The surface covered by this nanobody, on a fungal ferroxidase, was made up of two helical stretches rich in glutamate, a lysine from a nearby strand, and the loop at the C-terminal end of the chain.

Target sequence: MSIGEYHQCSDETLDLIVENLEAIGDETEIDGFDVEYSQGVMTLKLGAHGTYVINKQPPNQQIWLSSPKSGPKRYDYDKESNKWFYHRDNHTLDGLLNEELSEALGQPIDVLAH

Starting nanobody: QLQLVESGGGLVQAGGSLRLSCTASGSASAMGWFRQGPGKEREFVASIKTDDDSTYYVDSVKGRFTISRDNAKNTLYLQMNSLKSEDTAVYYCAAIDASPPYPRSHWGKGTRVTVSS

Backbone model:
């Protein structure tokens, strides 16, 4: 994958996640909820549930996640499915986020809803 | 507005099985099951994305519960096997409507599952 294709795919993914998380924060009064995204680094604060960091990693053409629940993960892109996969068990970035955030916030979450 | 109607709850003995259904009145980007046990907060059980049928489960039900859907019937299922007393709860169907201007969650009224020892 070219570096230009990497930035297109990673930016598209993270921009959509940010948009959906901002909408959740606006609709739901969750104590300590805050999402920021700048220069390829997203920070999602969930109050007592901790802080997620999701960042682009261009040298590896990956997206990296630090989850306060499940720890660090590194995701690779698959062009055919248009998804970011974890190499050890093939779960997806959005799958982990949907599961962990739905559990933490007690409501259905789809970070890539569009 | 998207409507969700659950059915299939009831009384079952531990070790038994039950299948929950949820019929949706329209399209959703994801659907799932949540449950609220006596004196507990509502917790996530399982979800499925409608575009690729990817499934997600809370650890306590992995290997025992299976989420699925029938697109032709616009119906979500939860097959619950090897039921335990701690599975006793009101089970809620939930869905995400991704229609503009932004995603919204919708909830059914719930169906009660009681697991007796």
């Amino acid at each position: 994958m070219s570096i230009g294709e990497y930035h297109q795919c990673s930016d598209e993914t993270l921009d959509l996640i940010v948009e959906n998380l901002e909408a959740i924060g606006d609709e739901t009064e969750i104590d300590g909820f805050d999402v920021e995204y700048s220069q390829g680094v997203m920070t999602l604060k969930l109050g007592a549930h901790g802080t997620y960091v999701i960042n682009k990693q261009p040298p590896n053409q990956q997206i990296w996640l630090s989850s306060p629940k499940s720890g660090p993960k590194r995701y690779d892109y698959d062009k055919e499915s248009n998804k970011w996969f974890y190499h050890r068990d093939n779960h997806t970035l959005d799958g982990l986020l949907n599961e962990e955030l739905s559990e933490a916030l007690g409501q259905p979450i789809d970070v890539l809803a569009h | 507005q998207l409507q969700l109607v659950e059915s299939g709850g009831g009384l079952v003995q531990a070790g038994g099985s039950l299948r929950l259904s949820c019929t949706a009145s329209g399209s959703a980007s994801a659907m799932g099951w949540f449950r609220q046990g006596p004196g507990k907060e509502r917790e996530f059980v399982a979800s499925i994305k409608t575009d690729d049928d990817s499934t997600y489960y809370v650890d306590s039900v992995k290997g025992r519960f299976t989420i699925s859907r029938d697109n032709a019937k616009n119906t979500l299922y939860l097959q619950m096997n090897s039921l335990k007393s701690e599975d006793t709860a009101v089970y809620y169907c939930a869905a995400i409507d991704a229609s503009p201007p932004y995603p919204r969650s919708h909830w059914g009224k719930g169906t009660r599952v009681t697991v007796s020892s």

All structures here were generated by a model, and all effects on binding were computed from them, not measured. In the starting complex, binder Phe34 and Trp107 lay against target Gln107 and Pro108 in the loop, while binder Phe44 covered the helical target residues Glu99, Ser102 and Glu103. Each variant carried one mutation and was ranked against the reference, the best design up to that point, beginning with the starting nanobody.

The first variant had lysine in place of Ile96, a binder residue that rested on target Pro108, Ile109 and Asp110. The calculation had no clear preference, so the reference stayed. Lysine kept the Pro108 contact and formed a salt bridge to target Glu27 and a hydrogen bond to target Gln107, while binder Ser105 and Trp107 left Pro108. The polar gains probably just offset the lost packing.

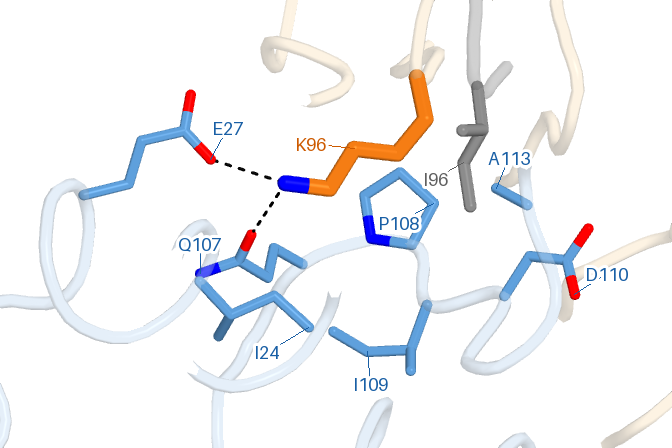
Lysine (orange) in place of binder Ile96 (gray), with target residues in blue, including Glu27, Gln107 and Pro108. The close-ups each come from a single predicted structure, whose polar contacts are dashed; only those that persist from model to model count as bonds in the text.

Next came glutamate in place of Tyr102, whose ring lay against target Glu27. This mutation was predicted to destabilize the complex greatly, and no reliable binding pose emerged. Repulsion between neighboring carboxylates was a plausible cause, though there were no contacts to confirm it.

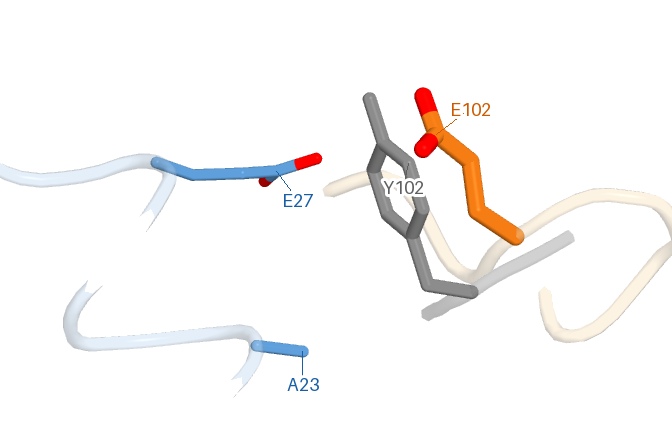
Glutamate in place of Tyr102, overlaid on the earlier pose near target Ala23 and Glu27.

Serine in place of Pro103 changed a residue that touched target Ala113. The calculation favored this variant, and it became the reference. Ser103 sat against target Ala23 and Ile24 and made a backbone hydrogen bond to target Gln107, while binder Tyr102 now reached target Ala113 and His114. Proline restricts the backbone and has no amide hydrogen, so its removal may have let the binder loop settle more comfortably.

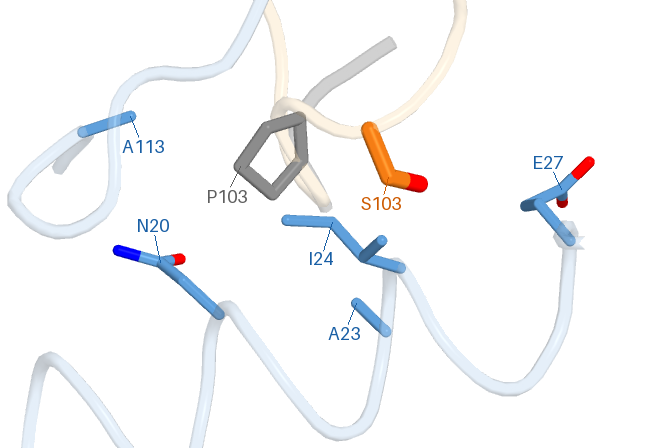
Serine in place of Pro103, with target Ala23, Ile24 and Ala113.

Leucine was then put in place of Tyr102, which by now packed against target Ala113 and His114 and hydrogen-bonded to the His114 backbone. The variant was strongly disfavored by the calculation. Its pose was too uncertain to interpret, although a wholly nonpolar side chain may have suited this spot poorly.

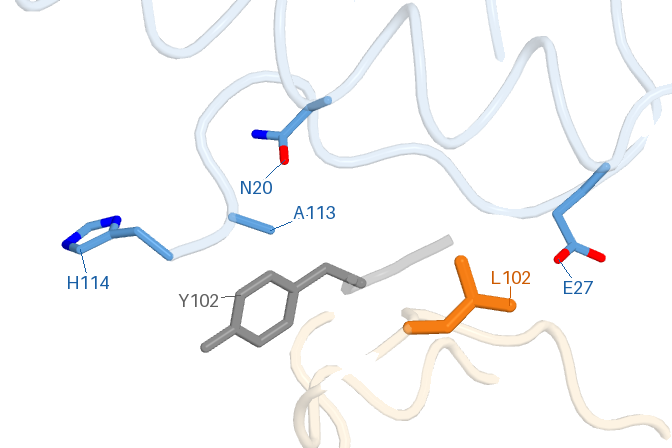
Leucine in place of Tyr102, overlaid on the earlier pose near target Ala113 and His114.

Glycine in place of Ser103 removed the side chain lying against target Ala23 and Ile24. It was predicted to destabilize the complex, and serine was kept. The backbone hydrogen bond to target Gln107 survived, but the helix contacts disappeared, and binder Ile96 lost touch with target Ile109. The position seemed to benefit from a side chain on the helix, and glycine's flexibility may have added a cost.

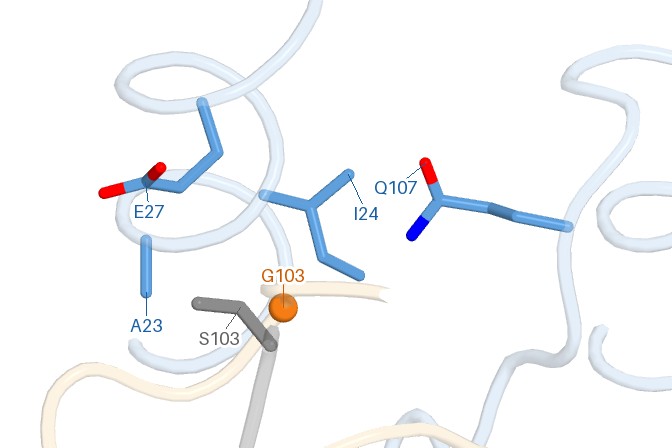
Glycine in place of Ser103, with target Ala23, Ile24 and Gln107.

Another variant carried isoleucine in place of Ala94, the binder residue whose methyl group met target Pro108. The predicted destabilization was large, and the nanobody could not be placed with confidence. With binder Phe34 and Ile96 also gathered around that proline, there was probably no room for a branched side chain.

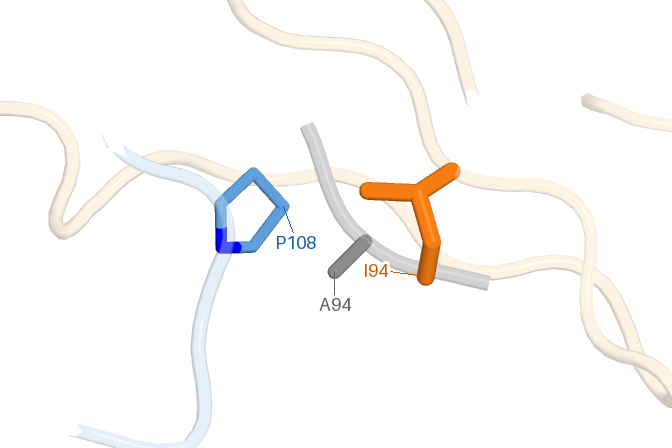
Isoleucine in place of binder Ala94, beside target Pro108.

Arginine in place of Lys49 kept the positive charge of a residue that formed salt bridges with target Asp94 and Asp110. This mutation was predicted to stabilize the complex and joined Ser103 in the reference. Arginine held on to Asp110, gave up Asp94 and hydrogen-bonded to the backbone of target Leu112, while binder Trp107 regained target Pro108. The longer reach and extra hydrogen-bond donors of arginine apparently outweighed its closeness to the positive target Lys83.

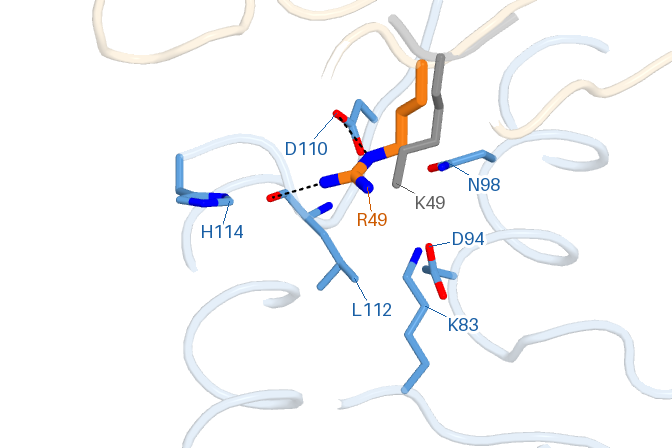
Arginine in place of Lys49, with target Lys83, Asp94, Asp110 and Leu112.

Tyrosine in place of Asp52 altered the binder's salt-bridge partner for target Lys83. The calculation disfavored it heavily. The ring packed against the lysine, and binder Arg49 gained a salt bridge to target Asp94 but lost its packing on target Asp110. A neutral ring was probably a poor substitute for a negative charge where Lys83 and Arg49 lay close together.

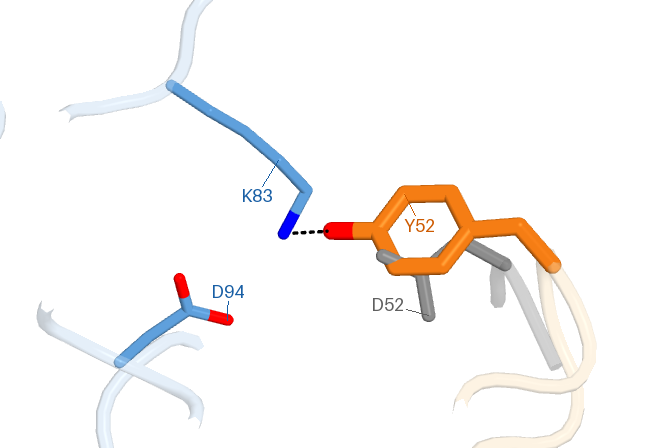
Tyrosine in place of Asp52, with target Lys83 and Asp94.

The following variant had arginine in place of Tyr56, which covered target Gly95, Asn98 and Glu99 and hydrogen-bonded to Asn98. A much less stable complex was predicted, with no dependable pose. Glycine leaves a flat patch on a helix, and an aromatic ring likely fitted it better than a flexible, charged chain could.

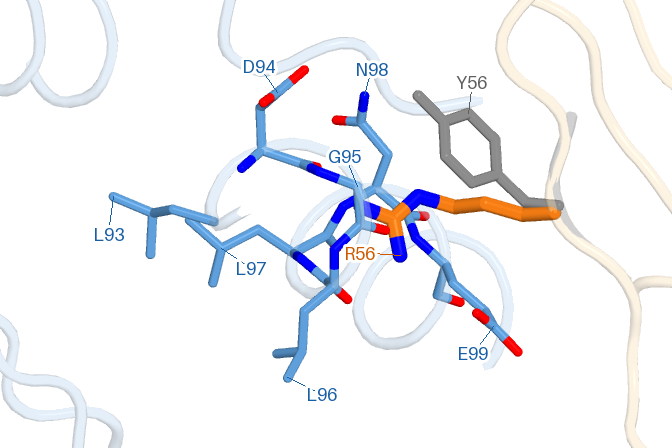
Arginine in place of Tyr56, overlaid on the earlier pose near target Gly95, Asn98 and Glu99.

Phenylalanine in place of Ser29 enlarged a residue that only grazed target Asp110 and Ala113. This variant was disfavored by a wide margin in the calculation. The ring packed against target Ala113 and His114, but binder Tyr102 lost its hydrogen bond to the His114 backbone and binder Pro101 left target Ala23. The bulk may have disturbed the neighboring binder loop, though these shifts did not fully explain so large a penalty.

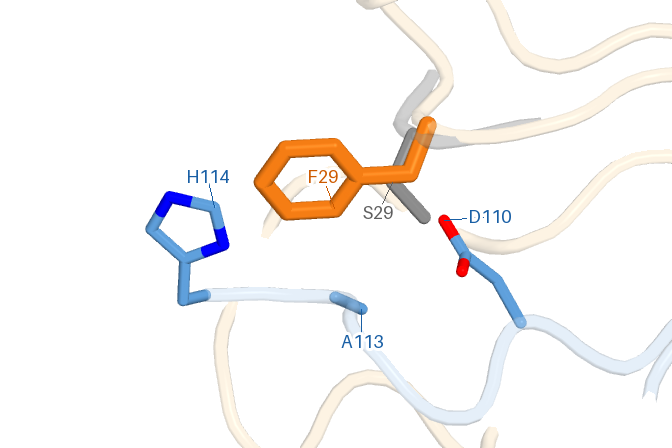
Phenylalanine in place of Ser29, with target Asp110, Ala113 and His114.

Threonine was tried in place of Tyr102, still packed against target Ala113 and His114 and bonded to the latter's backbone. The calculation favored the mutation, and it was carried forward with Ser103 and Arg49. Threonine itself merely brushed target Ala23. Elsewhere, binder Pro100 settled on target Glu19 and Asn20, and target Glu99 gained a hydrogen bond from the backbone of binder Tyr57 and was no longer close to the like charge of binder Asp59. Although contacts with target Gly106 and Ile109 were lost, a small, neutral, polar residue may have allowed a better overall seating.

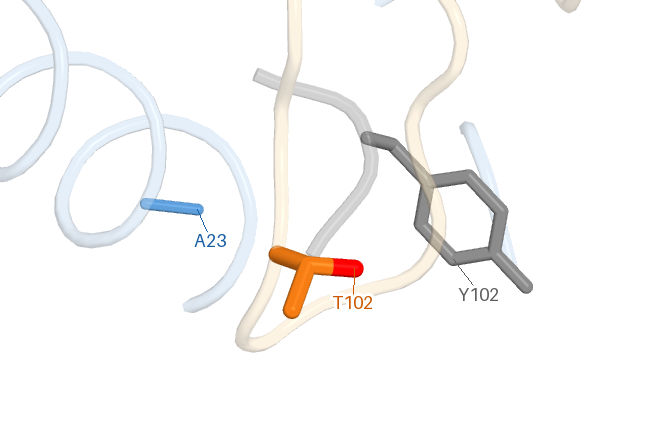
Threonine in place of Tyr102 near target Ala23, with the previous binder overlaid on the new pose.

Lysine in place of Ser29 put a positive charge where serine made only glancing contact with target Asp110 and Ala113. It was predicted to destabilize the complex severely and gave no trustworthy pose. Since phenylalanine had also fared badly, limited space seemed the likeliest reason, whatever attraction Asp110 offered.

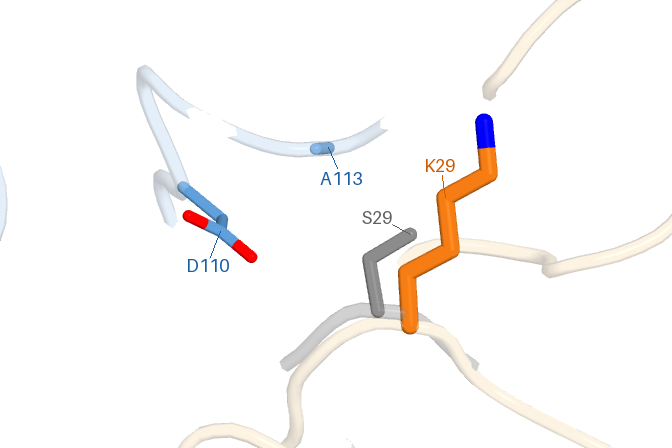
Lysine in place of Ser29, with target Asp110 and Ala113.

Tyrosine in place of Ser103 revisited the binder's contact with target Ala23 and Ile24. Predicted stability hardly changed, and serine remained in the reference. Tyrosine kept those contacts, reached target Glu27 and hydrogen-bonded to the backbone of target Pro108. There was evidently room for a ring, but the contacts did not explain why it brought no gain.

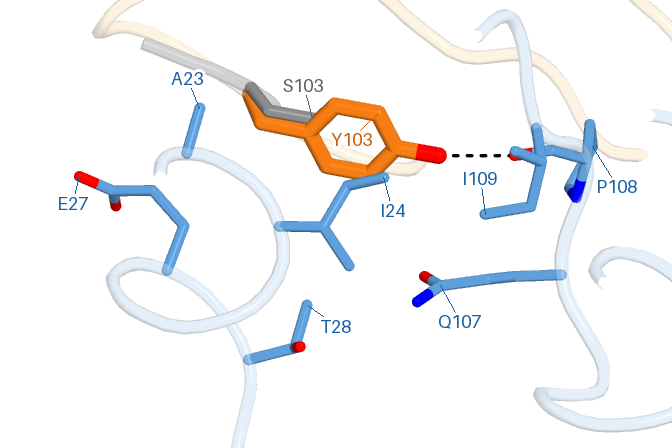
Tyrosine in place of Ser103, with target Ala23, Ile24, Glu27 and Pro108.

Lysine in place of Ile96 was tested again, now that the isoleucine packed only against target Pro108. The calculation was again indifferent, and isoleucine stayed. Lysine preserved that packing and hydrogen-bonded to target Gln107, while binder Trp107 lost its contact with the same glutamine. The hydrocarbon part of lysine could apparently stand in for isoleucine.

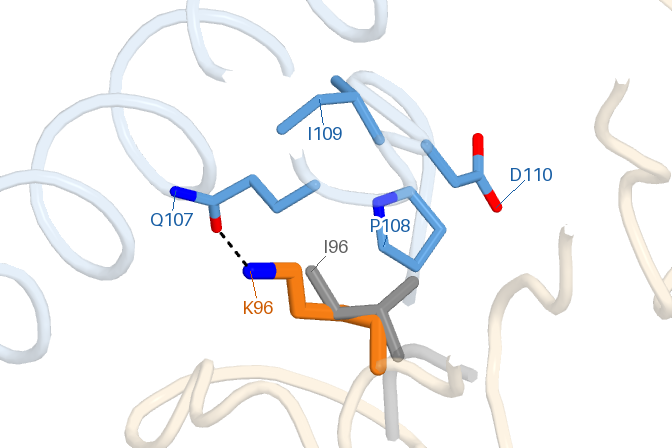
Lysine in place of Ile96, with target Gln107, Pro108, Ile109 and Asp110.

Isoleucine in place of Asp51 removed a negative charge that sat near another, on target Asp110. The variant was strongly disfavored by the calculation, and its position on the target was uncertain. The contacts offered no explanation. Aspartate often supports turns, so it may have helped shape its own binder loop.

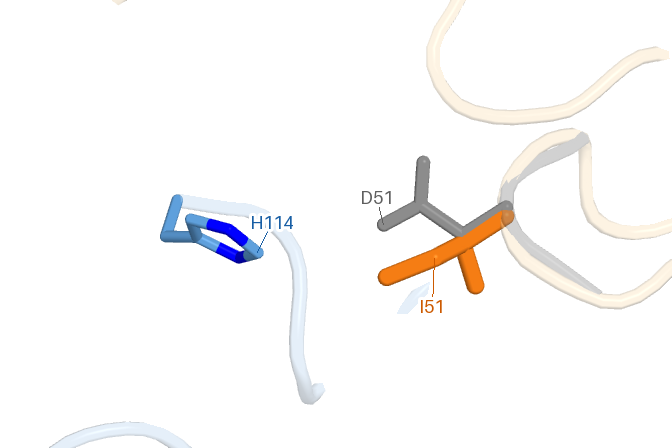
Isoleucine in place of Asp51, overlaid on the earlier pose near target His114.

Tyrosine was put in place of Ala98, a binder residue just within reach of target Asn20, Ala113 and His114. It was predicted neither to stabilize nor to destabilize the complex appreciably, and was not kept. The ring packed against target Asn20, Ile24, Asp110 and Ala113 and hydrogen-bonded to the Asp110 backbone. However, binder Pro100 lost Asn20 and binder Ser103 lost Ile24, suggesting that tyrosine partly took over its neighbors' work.

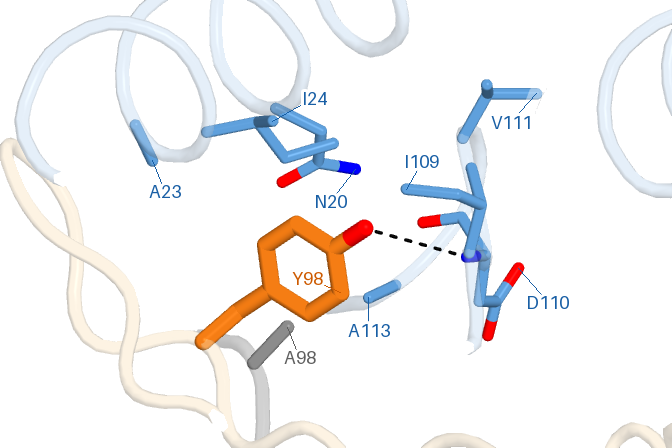
Tyrosine in place of Ala98, with target Asn20, Ile24, Asp110 and Ala113.

Arginine in place of Tyr56 was repeated in the reference containing Thr102, where the ring still lay across target Gly95, Asn98 and Glu99. Once more, a large destabilization was predicted and no convincing pose was found. The agreement between backgrounds suggested that the ring's packing and its hydrogen bond to Asn98 mattered more than a possible charge pair with Glu99.

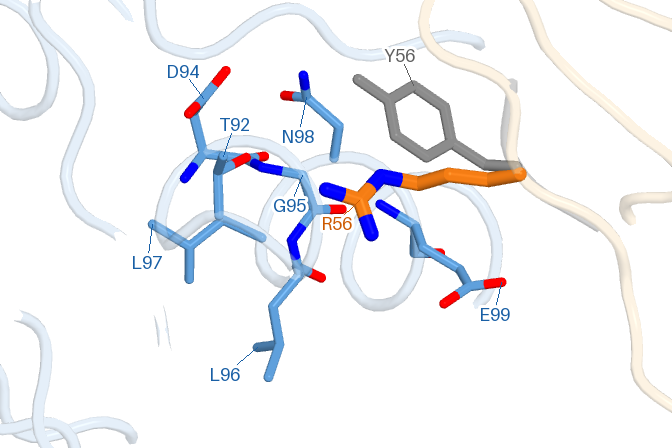
Arginine in place of Tyr56, overlaid on the earlier pose beside target Asp94, Gly95, Asn98 and Glu99.

Tyrosine in place of Arg49 replaced a side chain that lay near target Lys83 and both packed and formed a salt bridge with target Asp110. The calculation came down heavily against it, leaving the binding geometry unresolved. Lysine and arginine had each paired with Asp110, so loss of the positive charge was the probable cause.

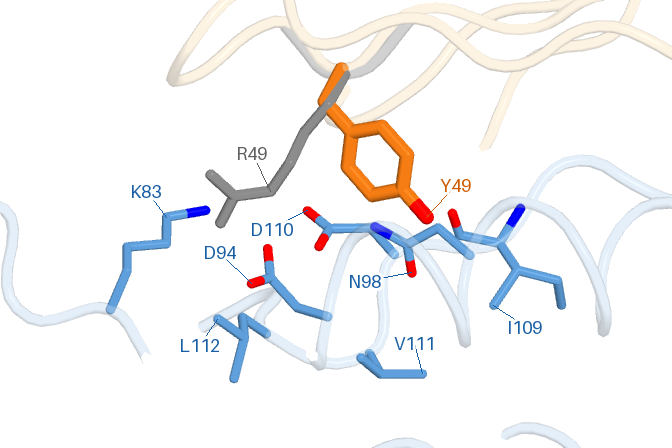
Tyrosine in place of Arg49, with target Lys83, Asp94 and Asp110.

The best design of the series carried arginine in place of Lys49, threonine in place of Tyr102 and serine in place of Pro103. It was predicted to form a far more stable complex than the starting nanobody, and its interface was modelled with confidence.

Final nanobody: QLQLVESGGGLVQAGGSLRLSCTASGSASAMGWFRQGPGKEREFVASIRTDDDSTYYVDSVKGRFTISRDNAKNTLYLQMNSLKSEDTAVYYCAAIDASPPTSRSHWGKGTRVTVSS

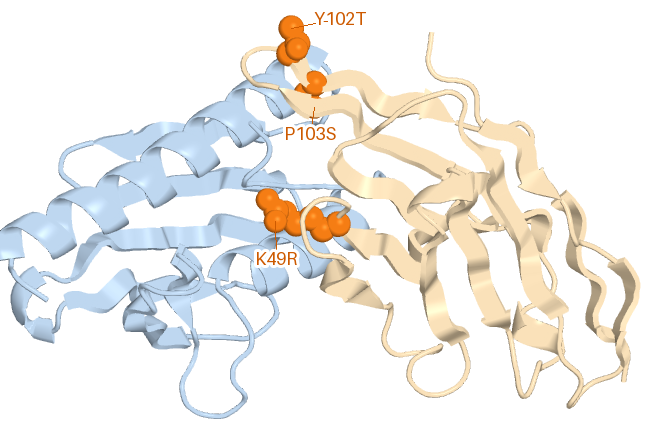
The final complex, with the target in pale blue, the binder in pale orange and the mutated side chains as orange spheres.

Against this target, the predictions favored complementary charges: a positive residue at binder position 49 for target Asp110, with arginine ahead of lysine, and aspartate at 52 for target Lys83. They also favored tyrosine at 56, lying across the target helix at Gly95, Asn98 and Glu99. Binder Phe44 and Lys62 met that helix too, and binder Phe34 and Trp107 covered the target loop around Gln107, although these four were never varied. Against target Pro108, binder position 94 did better with a small alanine, whereas 96 accepted either isoleucine or lysine.

In the binder loop facing target Ala23 and Ile24, the predictions preferred small, polar threonine at 102, and serine or tyrosine at 103 over proline or glycine. They argued against glutamate or leucine at 102, larger side chains at 29 or 94, arginine at 56, and uncharged, bulky replacements at 49, 51 or 52. Extra contacts alone, such as those made by tyrosine at 98 or 103, were not enough to improve predicted binding.